# A nanobody against acetolactate synthase, mutation by mutation

Let us begin with a leucine. It sat on a strand of our target, acetolactate synthase from Chryseobacterium, a greasy side chain in a site rich in glutamates. Every structure and binding outcome here was computed, and none was measured in an experiment.

The target: MKTEHKEYTITAYTEDYFGLISRINAIFSRRRISIQTFHVGPSETETVKKFIIVIRETEESVQKITRQMEKQVDVLEVHYHKNPHFTAMEYAS

The starting nanobody: QVQLQESGGGLVQPGGSLRLSCTASESISNFYNMGWYRQISGKERELVARIFRSSGSTDYSDSVKGRFTITRDNTKNTVYLQMNSLKRGDTAVYYCNARFTRSGKLENIWGQGTQVTVSS

The two are predicted to dock like this:
């Protein structure tokens, strides 16, 4: 049973330009992924923005998403980690 | 200042192989990524392959996927591009690239380029 969703934090560093946020967001919207948290702000490096994005997906899905993010022209680095203590019991109804 | 030195280019027949090397003048362990780009005559420089620091993950253009392999050796400050099943369309100048932060600024460093010619 590999369909269980977990919570992952994706961290990405990318060069800043007009349209960057929209381009990154499109990766998630095309996959119809609900974003729990979307932060973008400065990094320690001029001209480089830091993204922190939280989603609830399978690890396989997160791996595909992060590989797609790495293919973007201005992406410098992407990594993720599984959030501790998230229980994948989102359902009951 | 960081310098990148490419080697391994040359003339090869279609179907042949070459291995490119790119050695940095200092440690590459903190570079975000390193990779290879190529410039086909009359066209803009395009990505061939990149390797990322943290995950070791690789990114290949569709035109080379399955034929080229990028690897990284931090102990030698070197990245390699193994180029197999070469085609005439792979003829280009190949440039090594590195991206990293120095003194709060993003550096984007290029090598001088090495010519790869695929011809019968």
């Amino acid at each position: 049973m590999k369909t269980e969703h977990k919570e992952y934090t994706i961290t990405a560093y990318t060069e800043d330009y007009f349209g960057l946020i929209s381009r990154i967001n499109a990766i998630f919207s095309r996959r119809r992924i609900s974003i729990q948290t979307f932060h973008v702000g400065p990094s320690e490096t001029e001209t480089v923005k830091k993204f922190i994005i939280v989603i609830r997906e399978t690890e396989e899905s997160v791996q595909k998403i992060t590989r797609q993010m790495e293919k973007q022209v201005d992406v410098l680095e992407v990594h993720y980690h599984k959030n501790p203590h998230f229980t994948a019991m989102e359902y009951a109804s | 200042q960081v310098q990148l030195q490419e080697s391994g280019g040359g003339l090869v027949q279609p179907g042949g192989s070459l291995r490119l090397s790119c050695t940095a003048s200092e440690s590459i362990s903190n570079f975000y990524n390193m990779g290879w780009y190529r410039q086909i005559s009359g066209k803009e420089r395009e990505l061939v392959a990149r390797i990322f620091r943290s995950s070791g993950s690789t990114d290949y253009s569709d035109s080379v996927k399955g034929r080229f392999t990028i690897t990284r050796d931090n102990t030698k400050n070197t990245v390699y591009l193994q180029m197999n099943s070469l085609k005439r369309g792979d003829t280009a100048v190949y440039y090594c690239n590195a991206r990293f932060t120095r003194s709060g600024k993003l550096e984007n460093i290029w090598g001088q380029g090495t010519q790869v010619t695929v011809s019968s």

We will number each chain sequentially, without an antibody scheme, which makes that leucine the target's L76. The binder faced it with three loops, CDR1, CDR2 and CDR3. Each design mutated the running best, initially the starting nanobody, and only improvements were carried forward.

## Design 1: Y32→R/L106→I

The binder's Y32, in CDR1, lay against target L76 and E77, while its L106, in CDR3, touched target E15, V48 and L76. Following these mutations, the target was predicted to be bound far worse than by the running best. No reliable pose emerged. A charge beside the leucine may have been costly, but the two effects could not be separated.

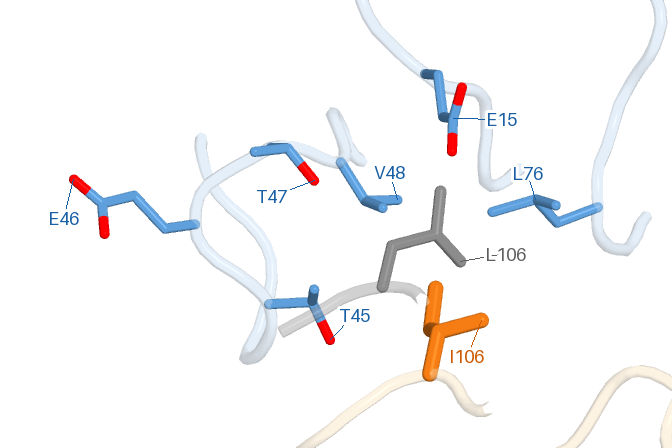
L106→I near target E15, V48 and L76, with the old side chain gray, the new one orange and target residues blue. These views use one predicted model apiece and draw its polar contacts as dashes; the text goes by what most predictions agree on, which may be fewer bonds.

## Design 2: G104→H/L106→I

In CDR3, G104 shared a backbone hydrogen bond with target E46, and L106 rested on target E15, V48 and L76. In the model, this pair rendered the binder less sticky. H104 kept the bond and added one to the backbone of target E44, but I106 retained only L76. Isoleucine branches close to the backbone, and that shape probably covered the patch poorly.

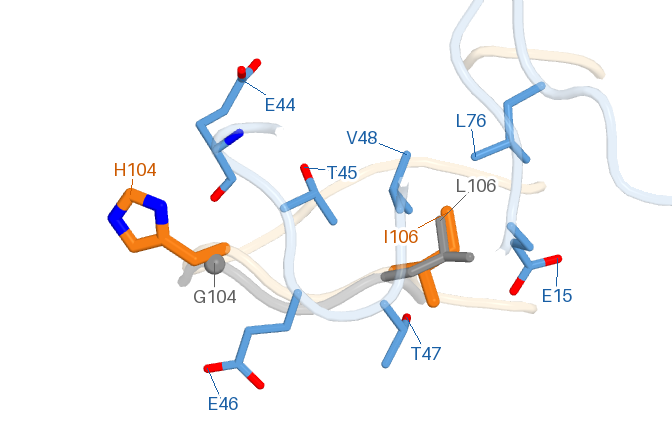
G104→H/L106→I with target E15, E44, E46, V48 and L76.

## Design 3: S54→I/R99→S

S54, in CDR2, only grazed target E77, V78 and H79. R99, in CDR3, formed a salt bridge with target E15 and leaned on L76. These mutations were expected to weaken the complex greatly, and the binder could not be placed with confidence. Serine has neither arginine's charge nor its reach, a plausible cause, although bulk at position 54 may also have hurt.

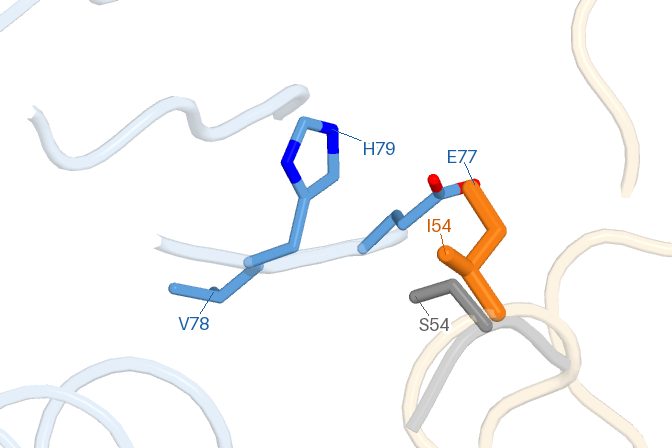
S54→I, laid onto the earlier design's pose, beside target E77, V78 and H79.

## Design 4: F52→I/D59→Y

Within CDR2, F52 covered target E70 and L76, and D59 made a salt bridge with target K71. After both mutations, the target was predicted to be bound about as well as before, so neither was kept. I52 hardly reached its neighbours, whereas Y59 lay along target E70 and K71 and hydrogen-bonded to E70. One ring's gains may have offset the other's loss.

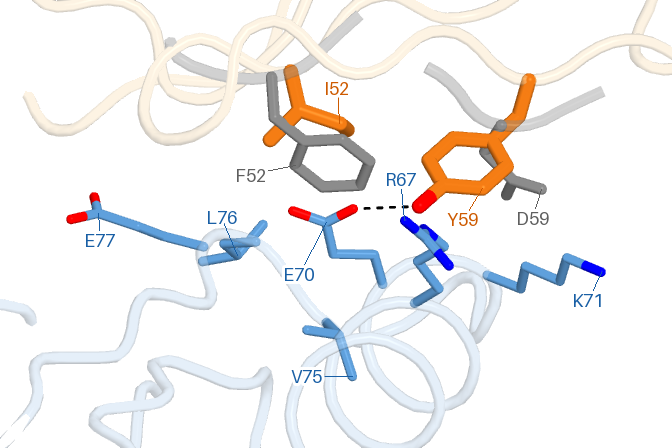
F52→I/D59→Y with target E70, K71 and L76.

## Design 5: R50→M/T101→V

R50, in CDR2, hydrogen-bonded to the target backbone at E70, Q72 and V75, and T101, in CDR3, to target T45. The mutations rendered the modelled binder far less sticky, with no trustworthy pose. Arginine can donate hydrogen bonds to several backbone carbonyls at once, which methionine cannot. That was the likelier loss, though valine also removed a hydroxyl.

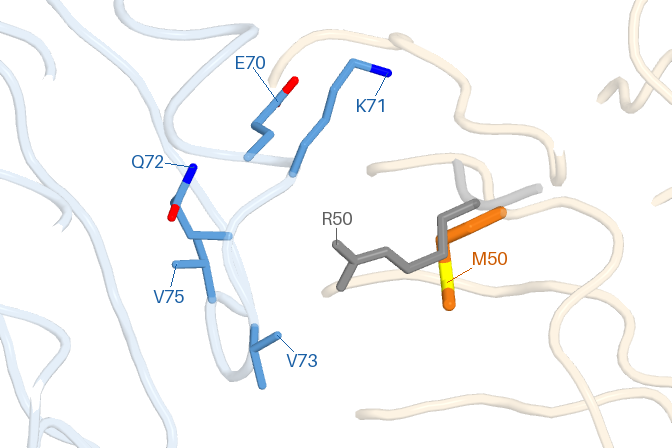
R50→M beside target E70, Q72 and V75.

## Design 6: F52→D/S54→G

The binder's F52 sat over target E70 and L76, while S54 skimmed the target strand from E77 to H79. This pair was expected to weaken the complex severely. D52 put a negative charge near target E70, G54 had no stable contact, and the binder's R99 lost its salt bridge to target E15. Charge repulsion and lost hydrophobic cover were the likely causes.

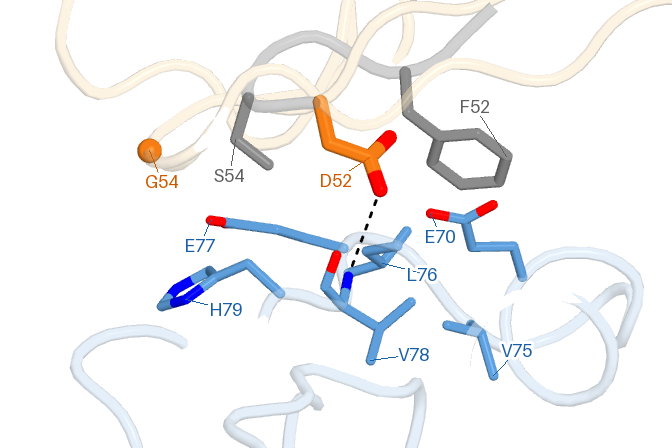
F52→D/S54→G with target E70, L76, E77 and H79.

## Design 7: Y32→Q/R50→A

Recall that the binder's Y32 rested on target L76 and E77, and that R50 held the target backbone. Following these mutations, predicted binding was far worse, and the pose was uncertain. Removing an aromatic ring and a hydrogen-bond donor together presumably cost two footholds, in unknown proportions.

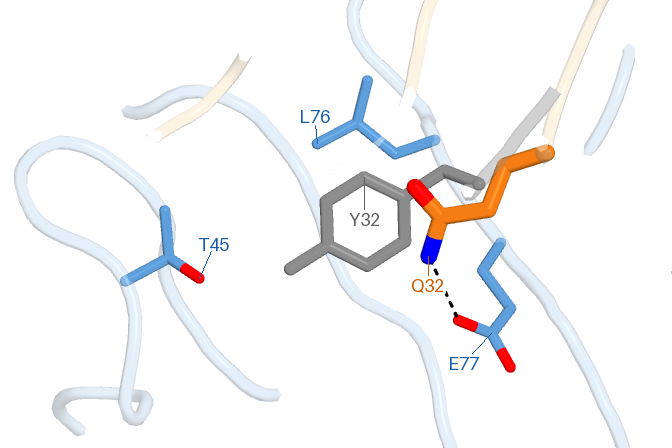
Y32→Q near target T45, L76 and E77.

## Design 8: S57→Y/D59→Y

These CDR2 positions faced the target's helix, S57 hydrogen-bonding to its E70 and D59 pairing with its K71. Two tyrosines left the binder about as sticky in the model, and the running best stood. Y57 lay against target R67 and E70, and Y59 against K71. The added surface contact apparently just repaid the lost polar bonds.

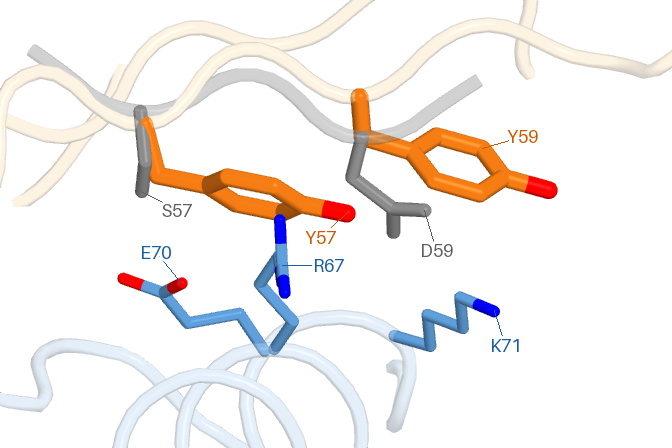
S57→Y/D59→Y with target R67, E70 and K71.

## Design 9: Y32→F/F52→Y

Here a hydroxyl moved between binder rings, from Y32, on target L76 and E77, to F52, on target E70 and L76. The exchange was expected to weaken the complex. F32 additionally reached target Y13, while Y52 bonded to the backbone of target E70 but let go of L76. Uncovering the leucine may have outweighed those gains.

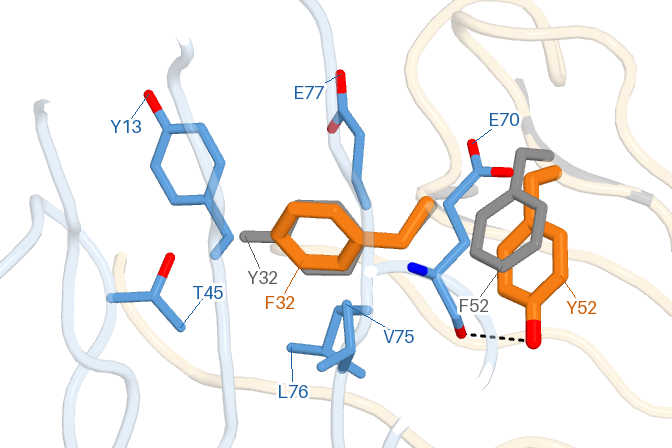
Y32→F/F52→Y with target Y13, E70, L76 and E77.

## Design 10: G104→S/L106→Y

In CDR3, G104 bonded backbone to backbone with target E46, and L106 spanned target E15, V48 and L76. With these mutations, the target was predicted to be bound better, and this became the running best.

S104 preserved the backbone bond. Y106 kept all of leucine's partners and added a hydrogen bond to target E15, although the binder's K105 slipped off target E46. A ring tipped with a hydroxyl plausibly suited this partly greasy, partly acidic patch, but serine may have contributed too.

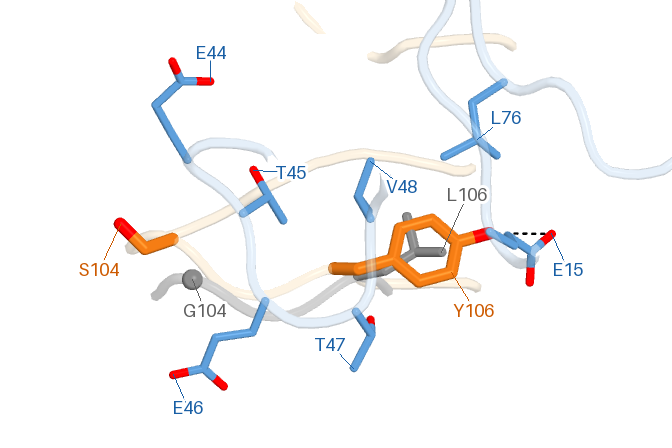
G104→S/L106→Y with target E15, E46, V48 and L76.

## Design 11: S104→Y/Y106→T

The binder's S104 now held the backbone of target E46, and Y106 covered target E15, V48 and L76. Mutating both rendered the binder far less sticky in the prediction, which offered no dependable pose. Threonine was probably too short for the patch and, like isoleucine, branches early. A ring at 104 may also have been hard to accommodate.

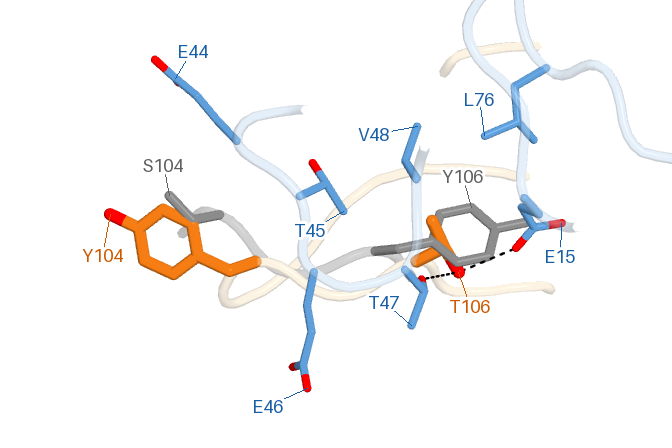
S104→Y/Y106→T with target E15, E46, V48 and L76.

## Design 12: Y32→W/S57→N

In the running best, Y32 touched target Y13, L76 and E77, and S57 hydrogen-bonded to target E70. These mutations were expected to strengthen the complex, and both were carried forward.

W32 kept tyrosine's partners and extended to target T45 and V48. N57 maintained the bond to E70 while also resting against it. Elsewhere, the binder's S54 gained a hydrogen bond to target E77, and S104 one to the backbone of target E44. The broader ring likely filled the space beside L76 more completely, though neither mutation was tested alone.

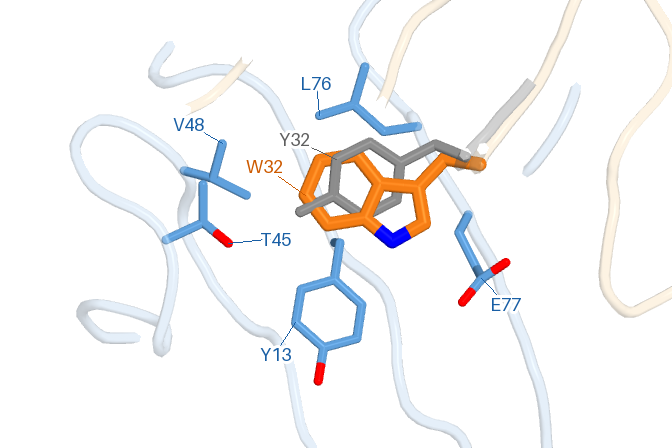
Y32→W among target Y13, T45, V48, L76 and E77.

## Design 13: W32→Y/F52→G

Both binder rings met target L76, with W32 also covering the patch around target Y13 and V48, and F52 touching target E70. Following these mutations, the target was predicted to be bound far worse, with no convincing pose. Tyrosine at 32 had supported a pose earlier, so suspicion fell mainly on glycine, which removed a side chain and may have loosened CDR2.

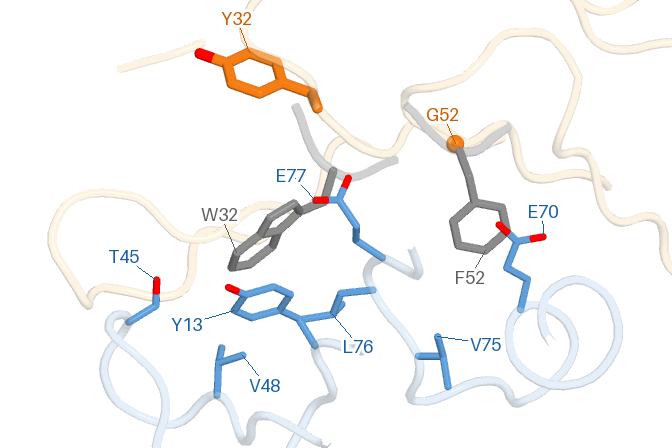
W32→Y/F52→G, laid onto the earlier design's pose, with target Y13, V48, E70 and L76.

## Design 14: T101→S/E107→Y

In CDR3, T101 touched and hydrogen-bonded to target T45, while E107 had no lasting target contact. The pair rendered the modelled binder stickier, giving us a new running best. The contacts did not explain it, since S101 behaved like threonine and Y107 found no steady partner. Removing a negative charge from a loop facing an acidic site might have helped at a distance.

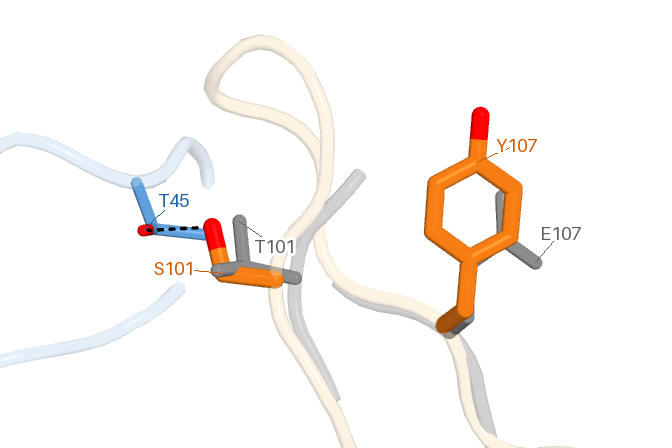
T101→S/E107→Y with target T45.

## Design 15: W32→L/R53→T

The binder's W32 spread across target Y13, T45, V48, L76 and E77, and R53, in CDR2, formed a salt bridge with that same E77. These mutations were expected to weaken the complex. L32 reached only L76 and E77, and T53 made no consistent contact. Less coverage and a lost charge pair probably both mattered.

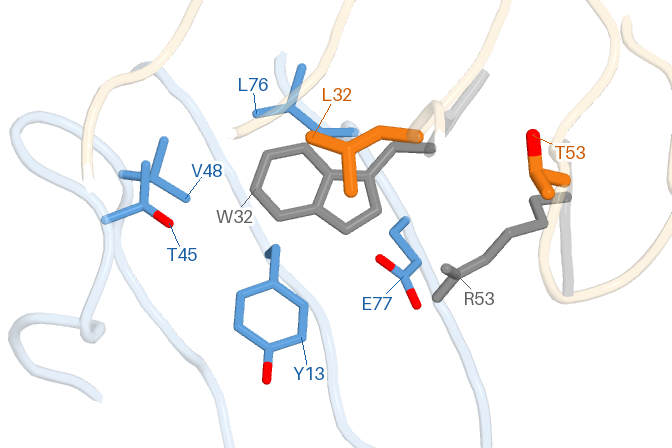
W32→L/R53→T with target Y13, T45, V48, L76 and E77.

## Design 16: S54→H/N57→Q

In CDR2, S54 hydrogen-bonded to target E77, while N57 lay against target R67 and E70 and bonded to the latter. After these mutations, predicted binding was far worse than for the running best. H54 touched target E77 and H79, and Q57 still touched R67 and E70, but both hydrogen bonds were gone. The larger side chains may have misplaced their polar groups, though that hardly explained so large a drop.

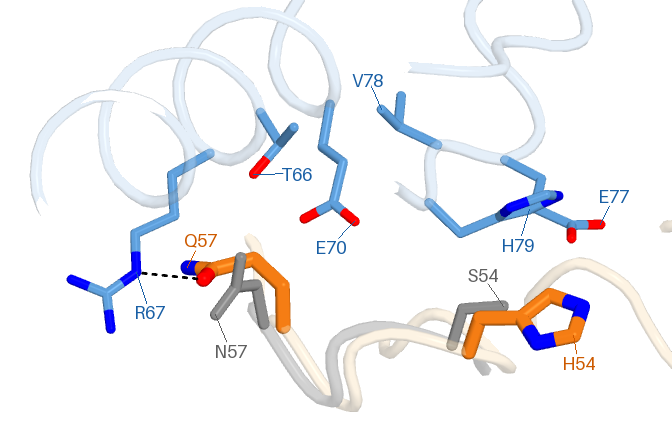
S54→H/N57→Q with target R67, E70, E77 and H79.

## Design 17: N57→Y/N108→Q

The binder's N57 bonded to E70 on the target helix, and N108, in CDR3, just brushed target E15. This pair rendered the binder less sticky in the model. Y57 spread over target R67, E70 and K71 without the hydrogen bond, and Q108 had no stable partner. The binder's R99 also traded its salt bridge with target E15 for a bond to the backbone of target V73. The polar losses seemed to outweigh the extra surface.

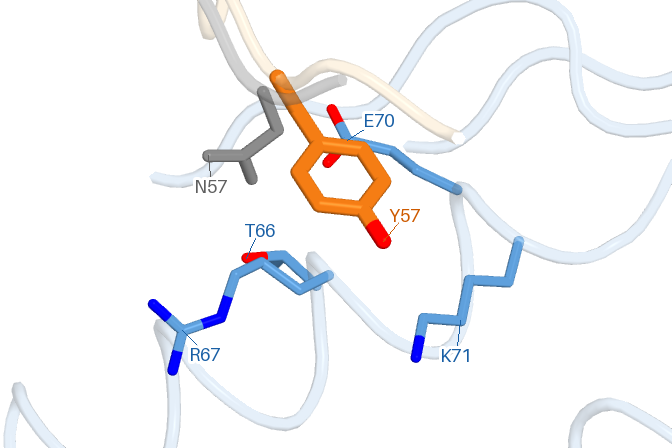
N57→Y beside target R67, E70 and K71.

## Design 18: S54→A/S101→A

The binder's S54 and S101 hydrogen-bonded to target E77 and T45, respectively. Two alanines were expected to leave the complex about unchanged, and they were not kept. Each still touched its partner, without the bond. This suggested that small size mattered more than the hydroxyl at these positions.

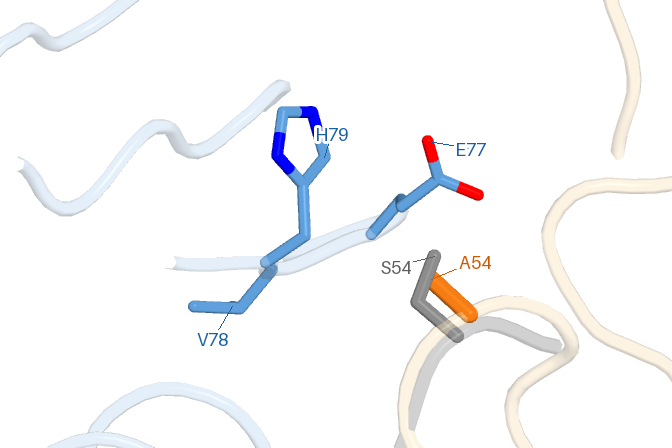
S54→A near target E77, V78 and H79.

## What the predictions favored

The overall best was design 14, carrying Y32→W/S57→N/T101→S/G104→S/L106→Y/E107→Y. It was predicted to bind far better than the start, through a confidently modelled interface.

Its sequence: QVQLQESGGGLVQPGGSLRLSCTASESISNFWNMGWYRQISGKERELVARIFRSSGNTDYSDSVKGRFTITRDNTKNTVYLQMNSLKRGDTAVYYCNARFSRSSKYYNIWGQGTQVTVSS

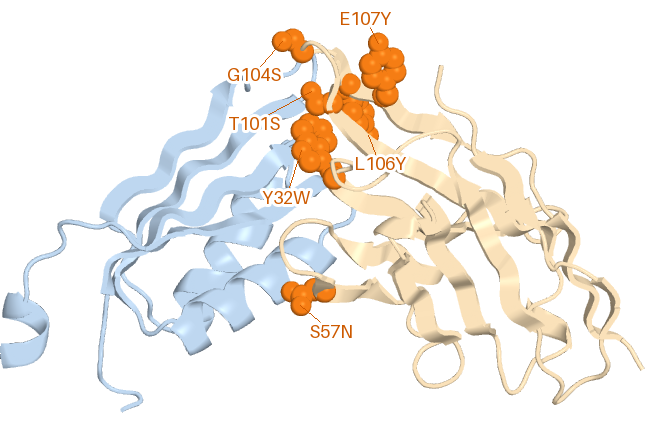
The whole final complex, with the target pale blue, the binder pale orange and side chains that differ from the start as orange spheres.

So what did this target want? Mutations always came in pairs, so our reading of any one position is an inference. The predictions favored aromatic cover around target L76: tryptophan at binder position 32, phenylalanine at 52, and a tyrosine at 106 that also bonded to target E15.

Around that core, they favored keeping the binder's R50 against the target backbone, with R53 and R99 paired to target E77 and E15. Binder N33 and S104 supplied further bonds to the target backbone. Asparagine suited position 57 beside target E70, small side chains suited 54 and 101, and 59 tolerated tyrosine as well as aspartate.

The predictions argued against an acid near target E70, bulk at binder position 54, early-branching side chains at 106, and giving up the arginines or, without compensating contacts, the rings around the target's leucine.